User: The target is general stress protein CsbD from Mammaliicoccus, or a domain of it: MPKKNYENMWHELKSNVERNIISVYPEVKDHVTDYRAGQYNILEELGVQIDELEGNCDIQNIIDDMNRSGK

The starting design is an 86-residue minibinder: SAESRDKRVKGGFDILEEFFPLFEADGTEEAIERYLMALELLIRAASNAIKAEIKELLLKVREEAKDSPALQKSIQERIELAEEPN

Predicted starting complex, target first:
């Protein structure tokens, strides 16, 4: 596996996961289709994996924040 | 219902397919392994028809990881899981 640019691509990957979680979350809370629910479940799992690799809770904190404000 | 589960698995699969180029390009072996862990969740929930689609993606992942024996083994295990009928 190439290692040279993984930090740049990693940041892009994390940002894409965060944006997609934020984008899909309202559809899950308001009128969930099974398709969108499946998308969100995988995005959430990717967030878990990214947080574990980074040793932080950055993505889980975003999810928690949305859940608290989802009313 | 089985139809509801299939739609959820398809949604998740489409996300993983969209994200594979980001994981493959300049990704570490550990990052690719975590991608495979997420894909395994879908394999275990998929109908036989969707398992076939997931296997096609796994074959692409295997080709892109051909220089990593550890990833080859990990990918082959998931291919075999997708080949198991429900």
């Amino acid at each position: 596996m190439p290692k040279k640019n993984y930090e740049n691509m990693w940041h892009e990957l994390k940002s894409n996961v965060e944006r997609n979680i934020i984008s899909v979350y309202p559809e899950v809370k308001d009128h969930v289709t099974d398709y969108r629910a499946g998308q969100y479940n995988i995005l959430e799992e990717l967030g878990v994996q990214i947080d574990e690799l980074e040793g932080n809770c950055d993505i889980q904190n975003i999810i928690d924040d949305m859940n608290r404000s989802g009313k | 219902s089985a139809e509801s589960r299939d739609k959820r698995v398809k949604g998740g699969f489409d996300i993983l397919e969209e994200f594979f180029p980001l994981f493959e390009a300049d990704g570490t072996e550990e990052a690719i392994e975590r991608y495979l862990m997420a894909l395994e969740l879908l394999i275990r929930a998929a109908s036989n028809a969707i398992k076939a689609e997931i296997k096609e993606l796994l074959l692409k992942v295997r080709e892109e990881a051909k220089d990593s024996p550890a990833l080859q083994k990990s990918i082959q295990e998931r291919i075999e899981l997708a080949e198991e009928p429900n």

How does it sit?

Advisor: On the binder's first helix, S4, K7 and R8 gather around target D34, and D14 hydrogen-bonds to target Y35. Binder I15, L16, F19 and F23 cover a nonpolar strip that includes target L13, I42, L43 and L46. The second helix lies along target residues from I42 to L53. All structures and outcomes here are computed, and none has been checked by experiment.

User: What does the binder mutant L16W/E29W do?

Advisor: It is disfavored by the calculation. Binder L16 touches target I42 and L46, whereas neither tryptophan makes a lasting contact. E29 has none to lose, so position 16 is the likelier cause.

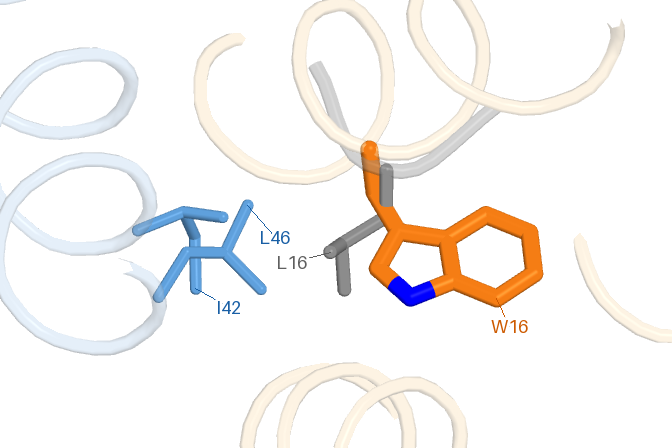
L16W beside target I42 and L46, with the old side chain gray, the new one orange and target residues blue. Throughout, dashed lines are the polar contacts of just the one model drawn; the text goes by what most predictions agree on, which may be fewer bonds.

User: And R34Q?

Advisor: The predicted loss is large. Binder R34 hydrogen-bonds to target Q49, touches L53 and forms a salt bridge with E52. Glutamine is shorter and uncharged, which may be why the mutant cannot be placed reliably.

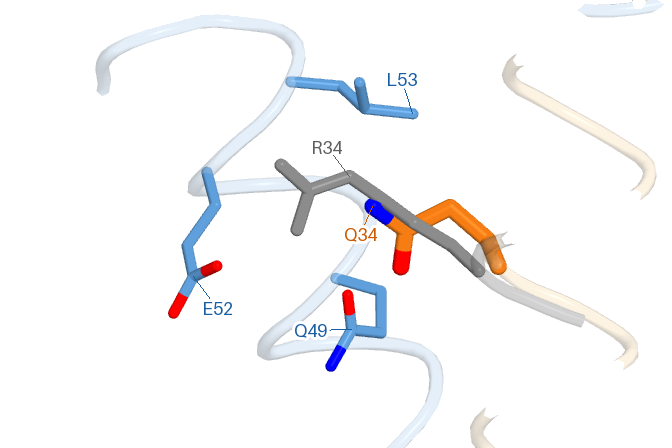
R34Q overlaid on the earlier pose, with target Q49, E52 and L53.

User: What about E30D?

Advisor: The modelled interaction gets much weaker. Binder E30 rests against target L53, and shortening it by one carbon leaves the binder's placement uncertain. That contact hardly explains so large an effect.

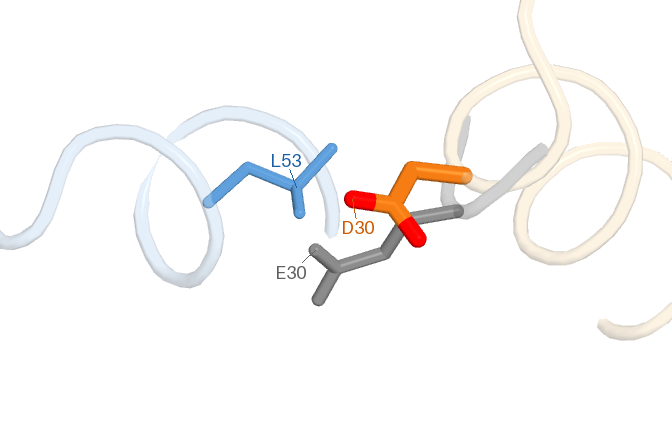
E30D superimposed on the earlier pose, beside target L53.

User: How does L16W/F19M fare?

Advisor: It gives a predicted loss. Binder F19 spans target L13, N16, V17, N20 and L43, of which methionine keeps only V17 and L43. Binder W16 retains target I42 but loses L46, which the binder's own Y35 now touches. Either substitution could be responsible.

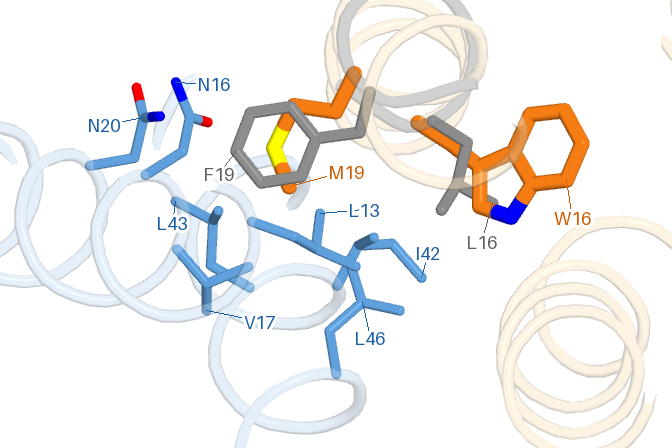
L16W and F19M among target L13, V17, I42, L43 and L46.

User: What happens with D14V?

Advisor: The calculation strongly disfavors it. Valine cannot reproduce the hydrogen bond from binder D14 to target Y35, a possible reason, but there is no dependable model of the complex to inspect.

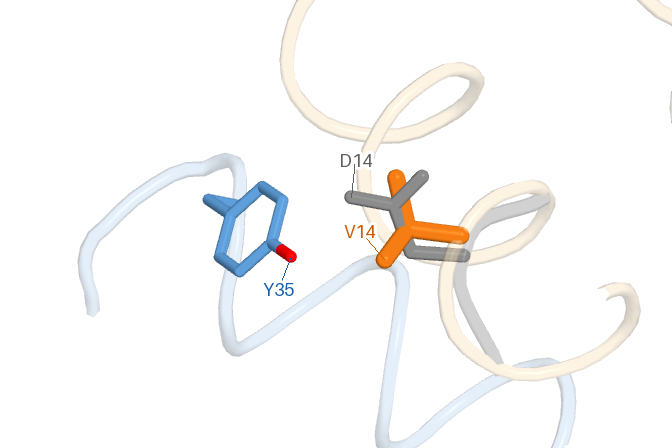
D14V laid onto the earlier pose, next to target Y35.

User: And R8V?

Advisor: A large predicted loss follows. Binder R8 lies against target G38 and forms a salt bridge with target D34. Valine has neither the reach nor the charge, and its uncertain placement suggests that arginine helps anchor this end.

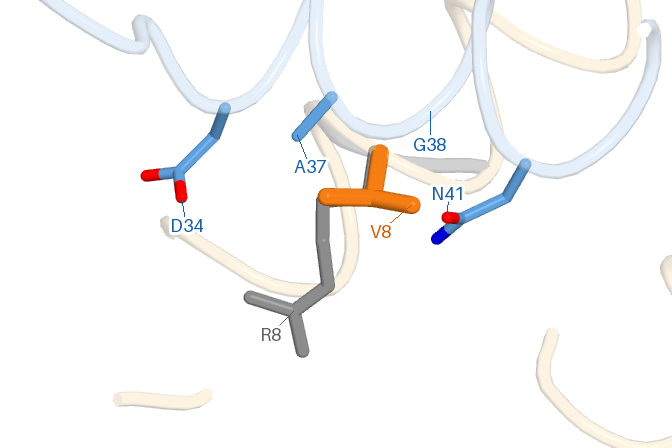
R8V overlaid on the earlier pose, near target D34 and G38.

User: What does E30L do?

Advisor: It is favored by the calculation and becomes the best design so far. The contacts do not explain why: glutamate touches target L53, while leucine has no consistent partner.

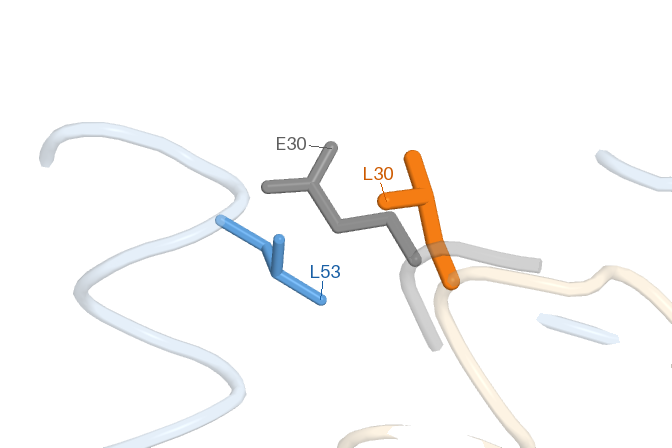
E30L with target L53.

User: What if D14I/L41K is added to that?

Advisor: The prediction is essentially unchanged, so only E30L carries forward. Binder I14 still touches target Y35 without the hydrogen bond, while binder K41 adds a salt bridge to leucine's contact with target E45. The effects may cancel, but that hydrogen bond is evidently not always required.

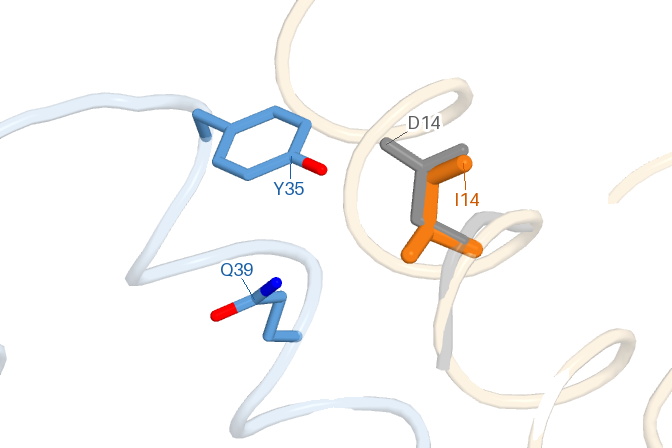
D14I beside target Y35 and Q39.

User: How about S4H/F19V?

Advisor: The modelled interaction weakens sharply. Binder H4 preserves serine's hydrogen bond to target D34, but V19 only grazes target L13, N16 and L46. Losing phenylalanine's broad surface is the likelier cause, though it is not isolated.

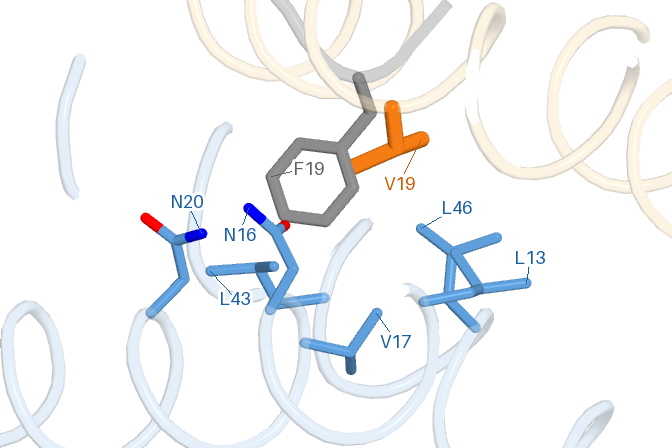
F19V facing target L13, N16, V17, N20, L43 and L46.

User: And G12Q/I15L?

Advisor: This pair is heavily disfavored by the calculation. Binder G12 sits close to target G38, Q39 and I42, while binder I15 fits against target Q39, I42 and L43. Glutamine may crowd the gap, or leucine may fit differently; without a trustworthy pose, both remain possible.

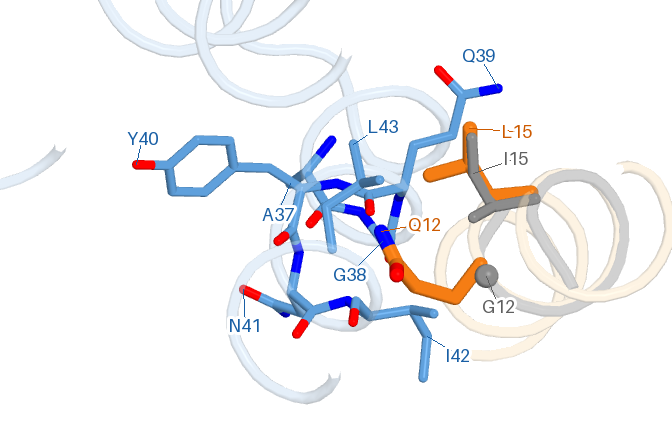
G12Q/I15L superimposed on the earlier pose, around target G38, Q39, I42 and L43.

User: What comes of D14E/R34L?

Advisor: The modelled interaction gets stronger, and both join E30L in the best design so far. Binder L34 gives up arginine's contacts with target E52 and L53 and nestles among target W10, L46, Q49 and I50, a largely nonpolar patch suited to leucine. The longer E14 keeps the hydrogen bond to target Y35 and adds one to target Q39. Binder L30 now also reaches target W10. This mutant alone cannot apportion the credit.

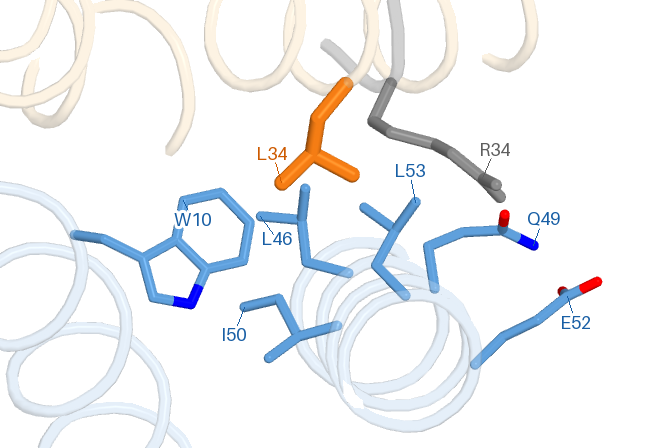
R34L amid target W10, L46, Q49, I50, E52 and L53.

User: From there, what does L34W do?

Advisor: It brings a large predicted loss. Tryptophan reaches target L13 and hydrogen-bonds to target Q49, but loses target W10. Binder E14, F19 and F23 also shed contacts, suggesting that the bulky ring disturbs the first helix's fit.

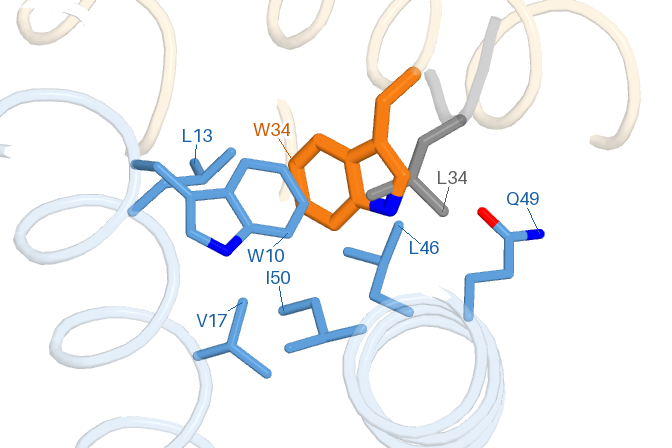
L34W with target W10, L13, L46, Q49 and I50.

User: And D26V?

Advisor: The calculation is indifferent, so D26 stays. Aspartate touches target M9, and valine adds target W10 and L13. Losses elsewhere may offset this, including the contact between binder L30 and target W10.

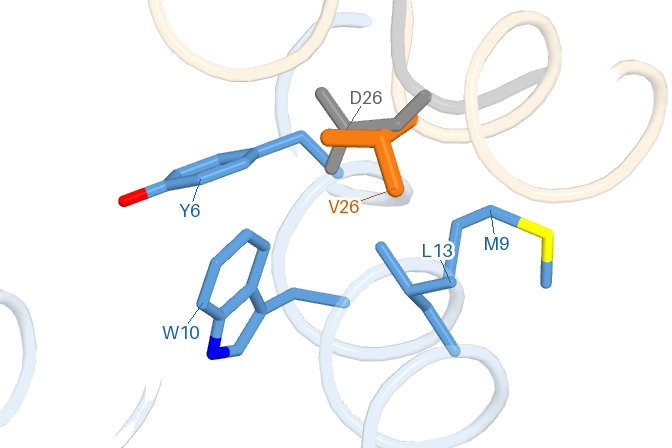
D26V near target Y6, M9, W10 and L13.

User: What about E14Y/L22F?

Advisor: The modelled interaction becomes far weaker. Binder Y14 still touches target Y35 but lacks glutamate's hydrogen bonds to it and to target Q39. Binder F22 meets target N16 as leucine does. The lost bonds are a plausible cause, though F22 may contribute.

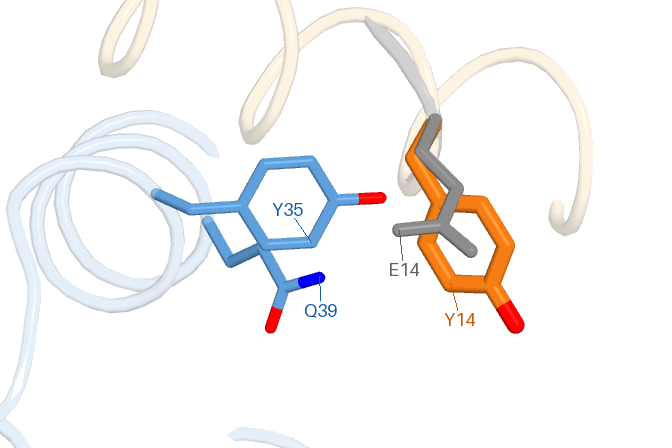
E14Y beside target Y35 and Q39.

User: How does L30E/L34R compare?

Advisor: It is strongly disfavored by the calculation. Charged residues replace the leucines covering target W10, L46, I50 and L53, and no reliable pose emerges. This mutant is the start plus D14E, so that substitution alone cannot sustain the predicted gain.

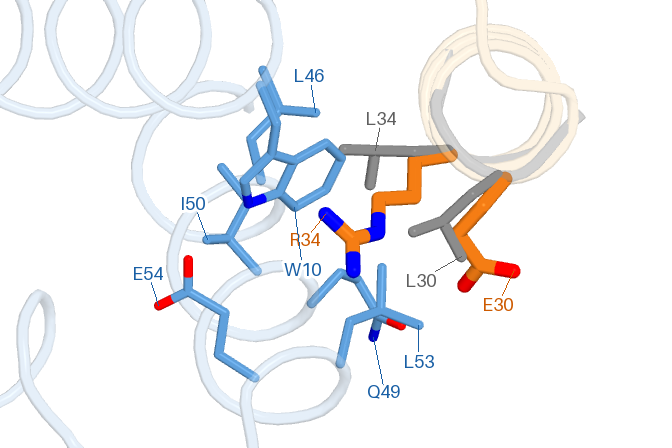
L30E/L34R laid onto the earlier pose, with target W10, L46, I50 and L53.

User: And L34R alone?

Advisor: The predicted loss is again large. Arginine recovers its hydrogen bond to target Q49 and salt bridge with E52, but abandons target W10, L46 and I50. This isolates the value of binder L34 and suggests that covering the nonpolar patch outweighs those polar bonds.

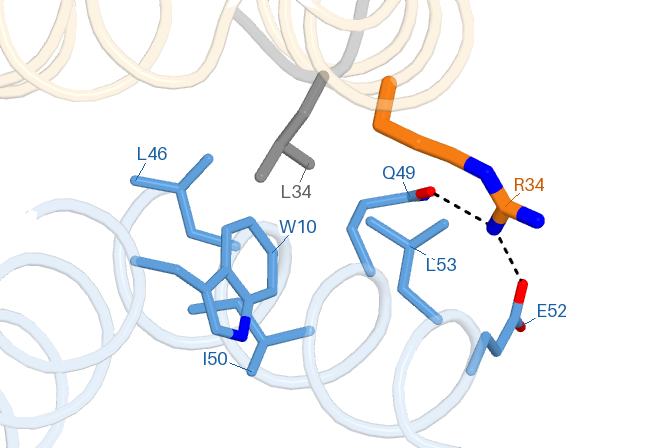
L34R among target W10, L46, Q49, I50, E52 and L53.

User: What does G11Y do?

Advisor: It greatly weakens the modelled interaction. Binder G11 just brushes target Y35, G38 and Q39. Tyrosine presses against target D34 and Y35, while binder E14 loses its hydrogen bonds to target Y35 and Q39. Glycine probably leaves room for that close approach.

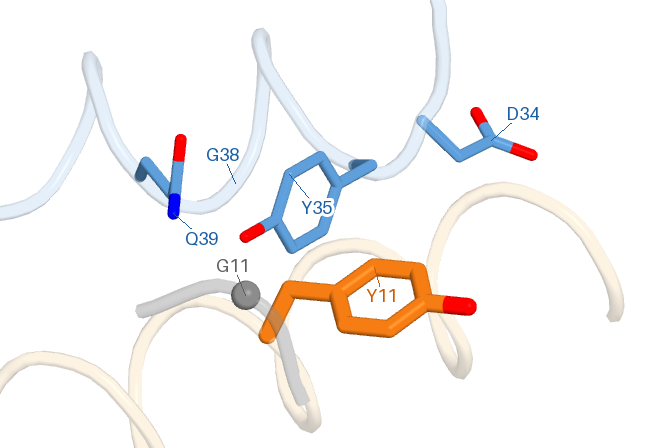
G11Y next to target D34, Y35, G38 and Q39.

User: How about F23I?

Advisor: The calculation disfavors it. Binder F23 reaches target L13, whereas isoleucine makes no persistent contact, probably because it is too short.

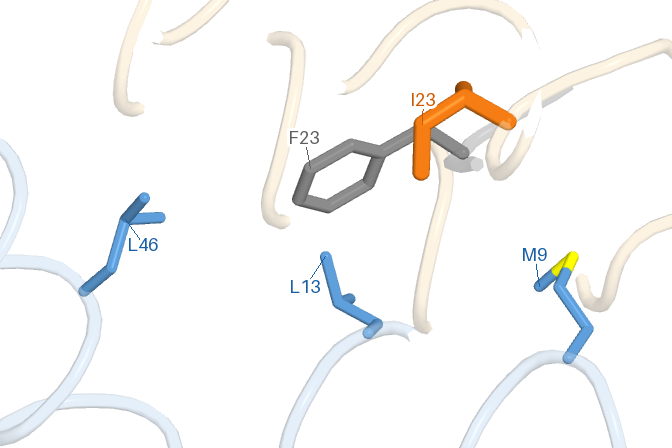
F23I with target M9, L13 and L46.

User: And L30E alone?

Advisor: There is no clear predicted change, and L30 stays. Leucine touches target W10 and L53, while glutamate has no steady partner. Leucine's advantage at binder position 30 thus seems to depend on context, showing alongside R34 but not in this design with L34.

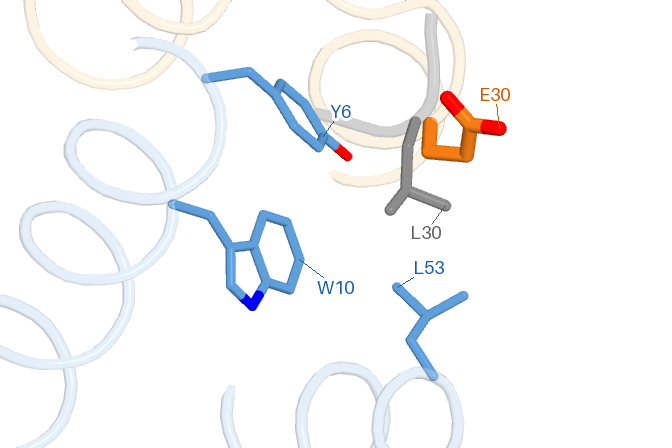
L30E near target Y6, W10 and L53.

User: Which design is best overall?

Advisor: The start with D14E/E30L/R34L, which has a confidently modelled interface and a large predicted gain over the starting design: SAESRDKRVKGGFEILEEFFPLFEADGTELAIELYLMALELLIRAASNAIKAEIKELLLKVREEAKDSPALQKSIQERIELAEEPN

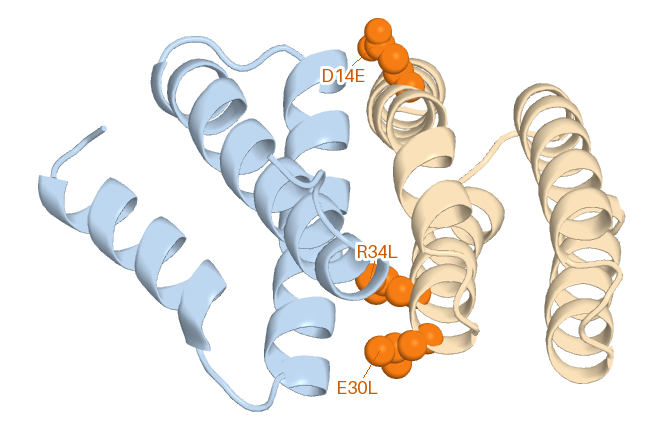
The whole complex, with the target pale blue, the binder pale orange and the side chains from D14E/E30L/R34L as orange spheres.

User: What does this target want from a binder?

Advisor: The predictions favor a closely fitted nonpolar face with polar anchors at one end. At binder position 34, they prefer leucine against target W10, L46 and I50 over arginine or bulky tryptophan. They favor phenylalanine at binder position 23 to reach target L13. Binder F19, I15 and L16 also appear worth keeping, though that evidence comes from paired substitutions.

At the polar end, they favor binder R8 opposite target D34, and probably an acidic side chain at binder position 14 to hydrogen-bond with target Y35 and, as glutamate, Q39. Binder position 26 tolerates valine, and position 30 accepts leucine or glutamate in the final design, although aspartate there is strongly disfavored in the start. The predictions argue against trimming the binder's interface phenylalanines, and against adding bulk at G11 and possibly G12, where its first helix runs close to the target.